# Shaping a minibinder for a methyltransferase small domain

The target is a methyltransferase small domain-containing protein from Endopterygota, possibly just one domain of it.

Target sequence: MEELKNAAYFTEYEDLEVHEIMLRDRPRQEAYKNAIMNNTSLFRDKVVMDVGAGTGILSVFCAKAGAKLVYAVEASNLAKVALSVIEENNLTSIVKVCLIL

Starting binder sequence: MSEIEERLVRLFELLIKFLPKHTGPRAEVRAINIFLAEDPDGGFLLVVNLDFDGDDPGDDPSSLVLIIPMPGPAENEKALDDLVDALEAAVDQ

The predicted pose of the binder on its target:
């Protein structure tokens, strides 16, 4: 059971399974969000590269912390999720989704 | 040297080679700063700041920031391998 869900974490499956992975990983994402938002001086006016951006949520927080440009690098089907997340946050002028560097 | 240490060394070597392709041929790295933020499961977020001079003498200094999740030993190796593979492809282009 645990192994199948972990495999889905690293595979390119349907939106429902991606949504489940995001919900299960919330404490890690919250810790990383806080690390970014409590340390905005590390990101303000910087070019940021989010490698393995997944859903793009950390890229969004980097932009909200004041980054001038964020490259969200994601090669899997999660890139489509990342584009939606970036659009929903009105950050398409700052965050650019890249399949490769 | 551990497997993780070897991968981190290779990562920094590639970043130093990659930087001129994006900052211009005259930019030089002045400093590398690393910040770690631990997560509840024992992993961490690695934040790497590369400070460099601009191409022209009057330009403001600039930097590139990498954020790299390091969720655990097995995932860390794969994440670093994927990043190294991507940078090798970018540097060779």
């Amino acid at each position: 059971m645990e192994e199948l869900k972990n495999a889905a974490y690293f595979t390119e499956y349907e939106d429902l399974e991606v949504h489940e992975i995001m919900l299960r990983d919330r404490p890690r994402q919250e810790a990383y969000k806080n690390a970014i938002m409590n340390n905005t001086s590390l990101f303000r006016d910087k070019v940021v590269m989010d490698v393995g951006a997944g859903t793009g949520i950390l890229s969004v927080f980097c932009a909200k912390a004041g980054a001038k440009l964020v490259y969200a690098v994601e090669a899997s089907n999660l890139a489509k999720v990342a584009l939606s997340v970036i659009e929903e946050n009105n950050l398409t002028s700052i965050v650019k989704v890249c399949l490769i560097l | 040297m551990s497997e993780i240490e070897e991968r981190l060394v290779r990562l920094f070597e590639l970043l130093i080679k990659f930087l001129p392709k994006h900052t211009g041929p005259r930019a030089e790295v002045r400093a590398i700063n690393i910040f770690l933020a631990e997560d509840p499961d024992g992993g961490f977020l690695l934040v790497v700041n590369l400070d460099f001079d601009g191409d022209d003498p009057g330009d403001d200094p600039s930097s590139l920031v990498l954020i790299i999740p390091m969720p655990g030993p097995a995932e860390n190796e794969k994440a670093l391998d994927d990043l190294v593979d991507a940078l090798e492809a970018a540097v060779d282009q």

However plausible they look, the structures and binding effects described here are computed predictions, not measurements.

## The binder's strands and the target's F43 and R28

For A37L + V65A, the model expects binding to hold. On the binder's first strand, A37 only grazes the target, whereas leucine reaches target A35, N39, L42 and F43. On the third strand, alanine at 65 keeps the backbone hydrogen bonds to target V47 and M49 but loses valine's packing against target F43 and K46. Gain and loss may offset each other, and the starting design stays in place.

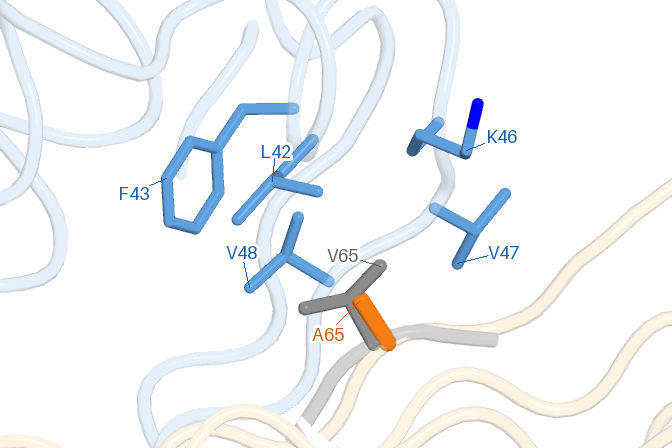
V65A near target L42, F43, K46, V47 and V48, with the old side chain in gray, the new one in orange and target residues in blue. The close-ups each come from a single predicted structure, whose polar contacts are dashed; some don't hold up in repeat predictions, and the text doesn't count them.

E75R + A86S — predicted call: no real difference. Neither original residue has a steady contact with the target. The new arginine brings a positive charge near target R28, and the serine brushes target A75. Like charges repel, but any cost does not show in this pair, and neither mutation is kept.

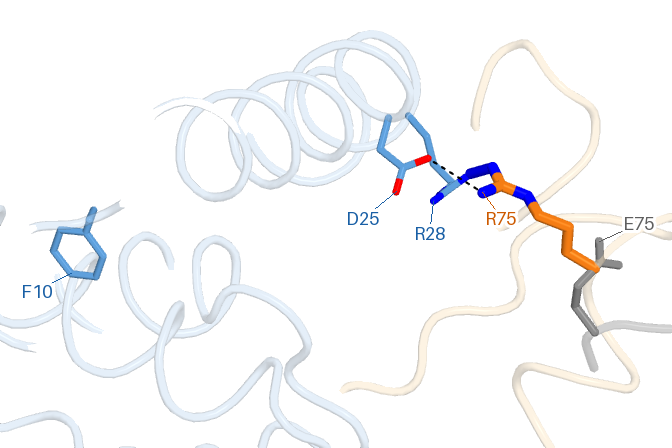
E75R with target F10, D25 and R28.

Once F35M is introduced, the predicted interaction persists about unaltered. The binder's first-strand phenylalanine rests against target N39 and L42, while methionine touches only L42. A flexible hydrophobic side chain apparently serves about as well as the ring, and the binder keeps F35.

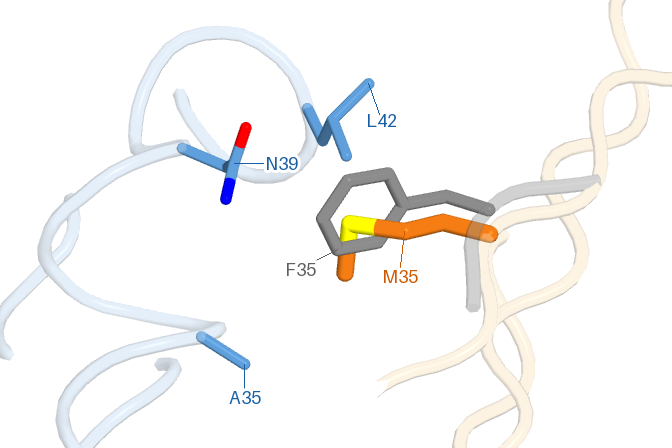
F35M with target A35, N39 and L42.

For D39M + M70I, the model expects binding to stay level. Binder D39 forms a salt bridge with target R28 and a hydrogen bond to target Y32, and methionine trades these for packing on target A31 and Y32. Binder position 70 skims Y32 with either side chain. The aspartate's polar contacts seem replaceable, but the start remains the best design so far.

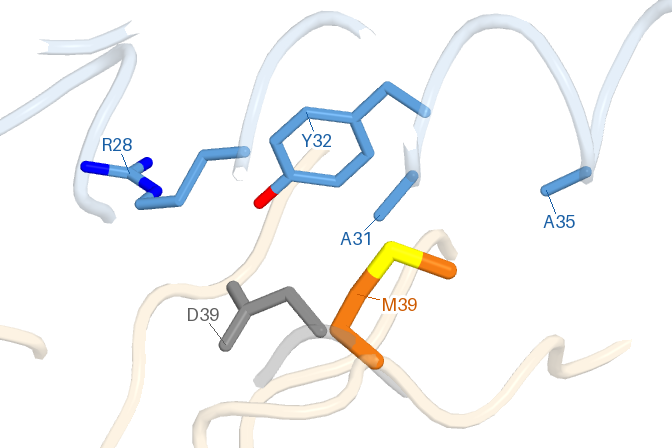
D39M with target R28, A31, Y32 and A35.

## The second strand and the two helices

V47A — predicted call: better. The binder's second-strand valine presses on target F43, whereas alanine only grazes target L42, and the binder shifts its pose. Binder L64 now packs against target M49, binder P69 meets target Y32, and binder E75 takes over from D39 in the salt bridge with target R28. The likely reading is that a smaller side chain lets the rest of the interface settle more favorably. This becomes the best design so far.

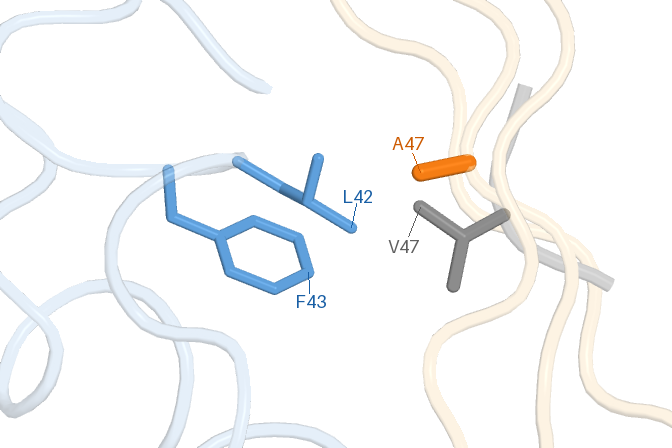
V47A with target L42 and F43.

Once G43T + A86L is introduced, the modelled interaction strengthens. Threonine on the binder's second strand packs against target A31 and Y32, where glycine offered only glancing contact. On the second helix, leucine turns a light touch on target V51 into real packing. Binder A47 also comes to rest on target F43. Both mutations plausibly fill spare room, though their shares cannot be separated, and both are carried forward.

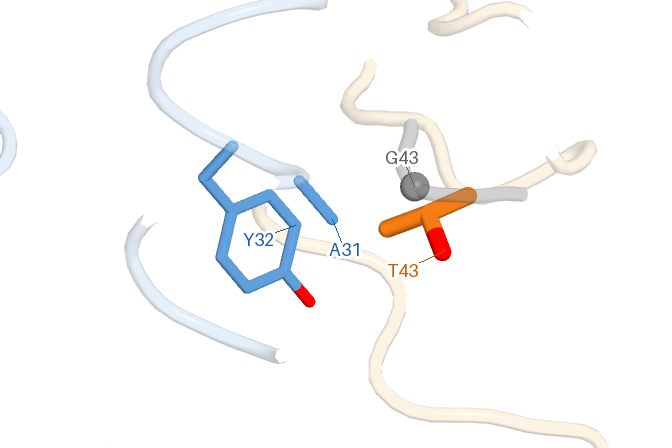
G43T with target A31 and Y32.

For E38P + L83D, the model expects binding to fall steeply. Binder position 83 still lies against target V51, but now presents a charge to that hydrophobic side chain. Proline at 38 loses faint contacts with target A35 and N39 and may distort the first strand. The pose shifts, and binder A37 and D39 lose packing in the same area. Either mutation could be responsible, and both are dropped.

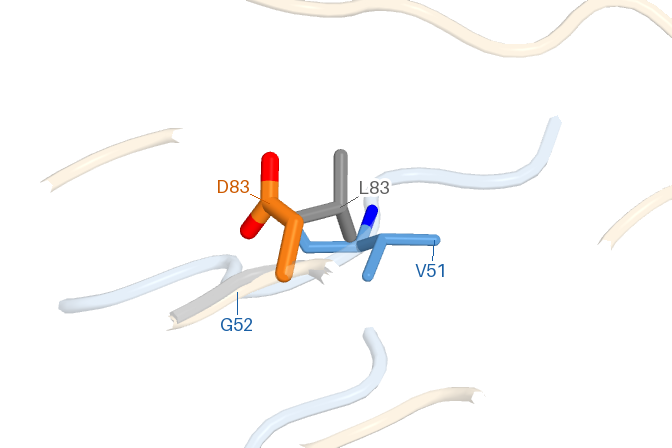
L83D with target V51 and G52, the old binder laid onto the new pose.

F18Y + M70N — predicted call: far worse. In the best design so far, F18 on the first helix sits against target M49 and L101, and loop residue M70 makes a backbone hydrogen bond to target Y32. The variant cannot be placed reliably, so its contacts are unknown. A tyrosine hydroxyl may suit that nonpolar patch poorly, but the loop mutation could matter too. Neither is kept.

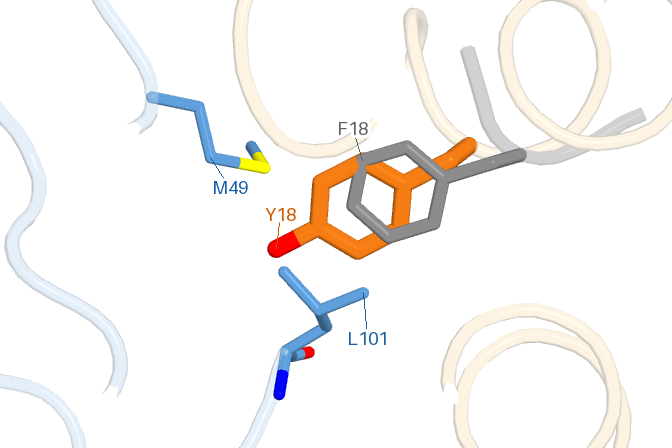
F18Y with target M49 and L101.

Once F44V + G58D is introduced, the computed interaction strengthens. Binder position 44, on the second strand, only brushes target Y32 before and after, and loop position 58 has no lasting contact in either form. The contacts do not explain the gain. Both mutations join the best design so far.

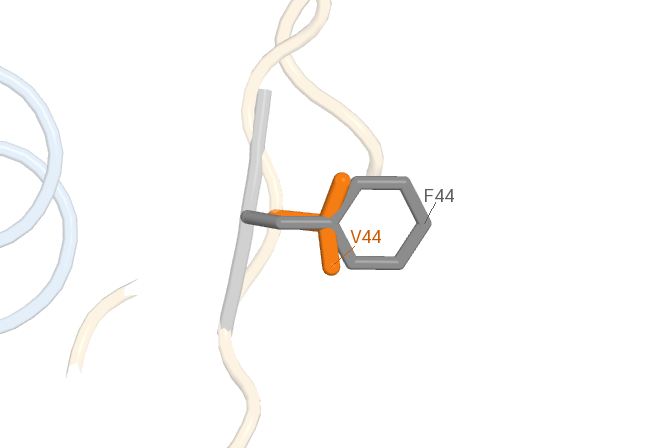
F44V, with no target residue close enough to be drawn.

## The third strand and its surroundings

For P69L, the model expects binding to drop sharply. The proline, on the binder's third strand, nestles against target Y32 and L58, and with leucine there the model finds no dependable pose. Leucine is hydrophobic too, so the site probably depends on proline's compact ring or on the backbone shape it imposes. P69 stays.

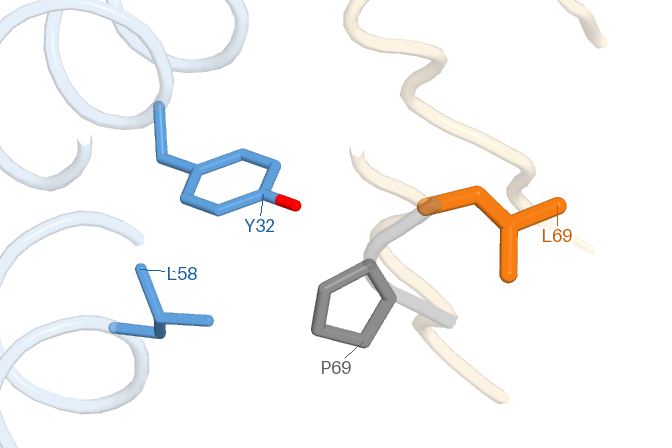
P69L with target Y32 and L58, the variant laid onto the earlier design's pose.

L66N + P71N — predicted call: far worse. Binder L66 lies against target M49 and V51, while loop residue P71 only skims target R28 and Y32. The variant has no trustworthy placement on the target. A polar amide is probably a poor substitute for leucine on this hydrophobic surface, and losing the proline may loosen the loop. This design cannot separate the two effects, and it is set aside.

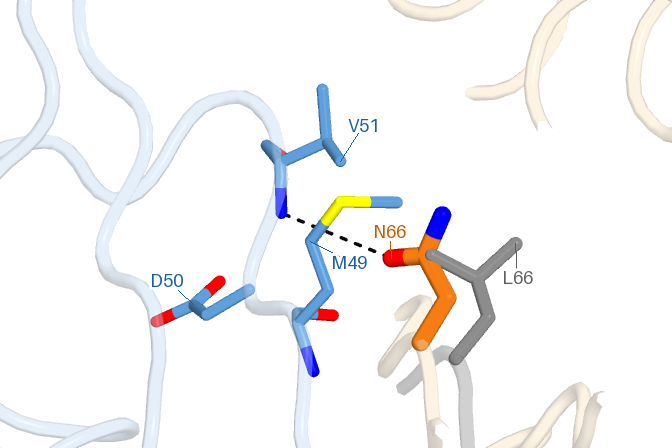
L66N with target M49, D50 and V51.

Once A47R is introduced, the predicted interaction weakens greatly. Binder A47 rests on target F43, whereas arginine packs on both L42 and F43 and hydrogen bonds to the backbone of target L42. Meanwhile, binder F35, A37 and D39 lose their packing on target L42, N39 and A31, respectively. The long side chain seems to win its own contacts at the first strand's expense. Alanine, which fares better here than either valine or arginine, is retained.

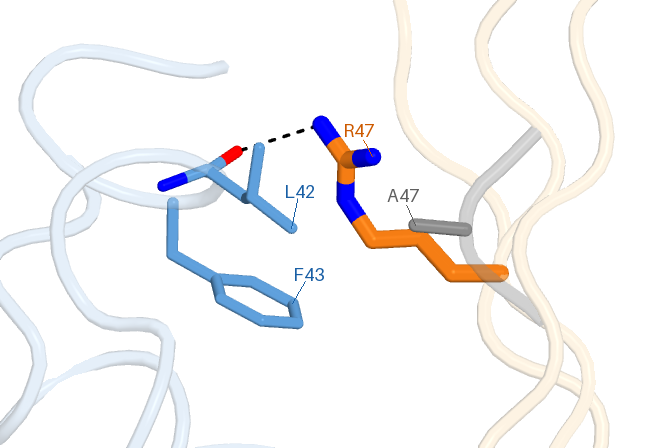
A47R with target L42 and F43.

For L19Y + L66N, the model expects binding to fall. Position 19, on the binder's first helix, makes no steady target contact as either residue. Asparagine at 66 merely grazes target M49, where leucine packs on both M49 and V51. Elsewhere, binder H22 loses target Y71, and binder E38 gains a backbone hydrogen bond to target N39. Both designs containing L66N fare poorly, which points toward the lost hydrophobic packing, and this pair is also discarded.

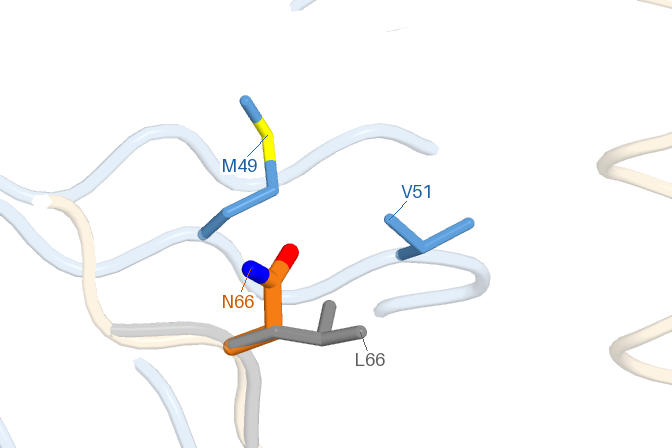
L66N with target M49 and V51.

L19Y + H22M — predicted call: about the same. The binder's Y19 again has no steady partner, and methionine at 22 lies against target Y71 as histidine does. Binder I67 loses its contact with target F43 at no evident cost. Since L19Y is tolerated here, L66N looks the likelier cause of the previous design's decline. The best design so far is unchanged.

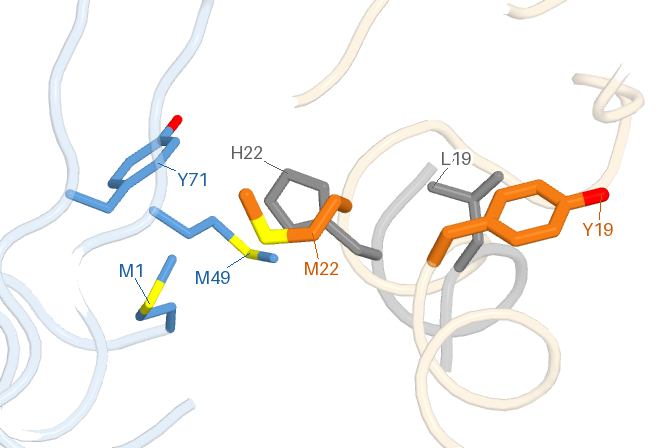
H22M and L19Y with target M1, M49 and Y71.

Once I67N is introduced, the modelled interaction weakens severely. Binder I67 packs among target F43, D50, L58 and C62, while its backbone pairs with that of target M49. With asparagine, no convincing pose emerges. Asparagine could in principle make the same backbone bond, so the loss probably comes from putting a polar side chain into a largely hydrophobic pocket. I67 stays.

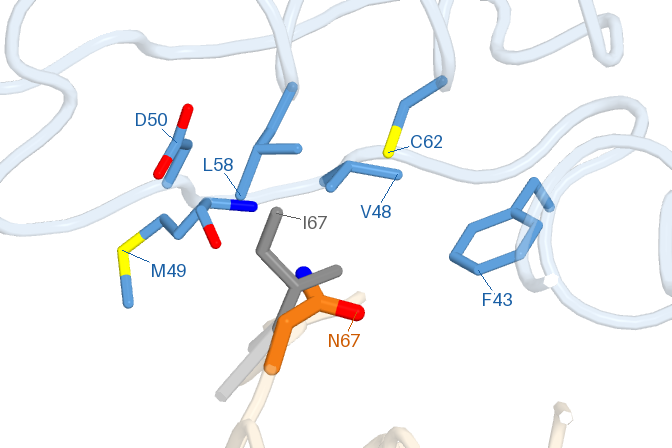
I67N with target F43, V48, M49, D50, L58 and C62, the variant laid onto the earlier design's pose.

For P69V, the model expects binding to fall a long way. Valine keeps the binder's contact with target Y32 but no longer reaches target L58. Together with the leucine result, this suggests that hydrophobicity alone is not enough and that proline's particular shape matters. The mutation is not kept.

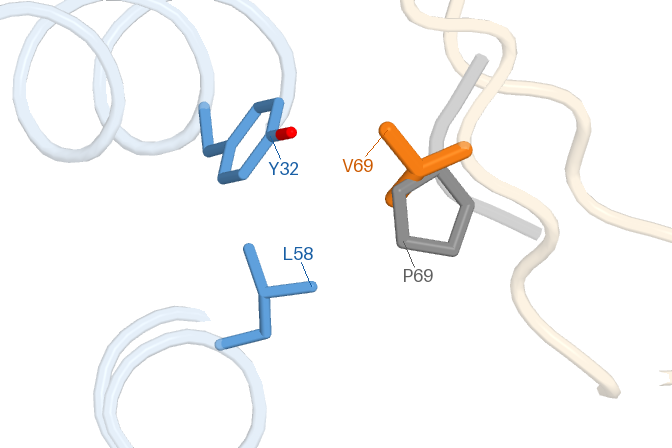
P69V with target Y32 and L58.

## The whole interface

The best design overall carries G43T + F44V + V47A + G58D + A86L. It is predicted to bind far better than the start, and its interface is modelled with confidence.

Final binder sequence: MSEIEERLVRLFELLIKFLPKHTGPRAEVRAINIFLAEDPDGTVLLAVNLDFDGDDPDDDPSSLVLIIPMPGPAENEKALDDLVDLLEAAVDQ

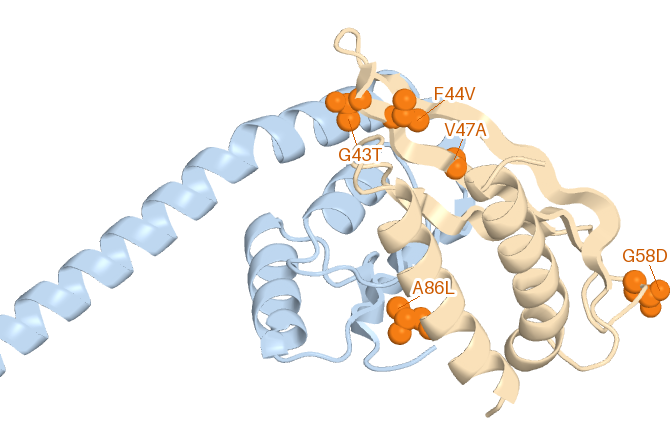
The final complex, with the target in pale blue, the binder in pale orange and the side chains that differ from the start as orange spheres.

The predictions favor a binder whose third strand pairs with the backbone of target V47 and M49, through binder V65 and I67, and surrounds that pairing with nonpolar side chains. The clearest preferences are isoleucine at 67, in the pocket around target L58 and C62, and proline at 69, against target Y32 and L58. Leucine at 66, over target M49 and V51, is supported by paired mutations.

On the binder's second strand, the predictions favor a small alanine at 47, facing target F43. Added packing from binder T43 and L86 is favored as a pair, as are V44 and D58, for reasons the contacts do not reveal. Binder F18 and L83 cover hydrophobic target residues and are probably best left nonpolar, although neither is mutated alone. Binder E75 supplies the salt bridge to target R28, while binder positions 22, 35 and 39 appear to tolerate methionine in the designs where it is tried.

The predictions argue against polar or charged side chains on the hydrophobic surface, against replacing binder P69 with leucine or valine, and against bulk at binder position 47, even when it brings new contacts of its own.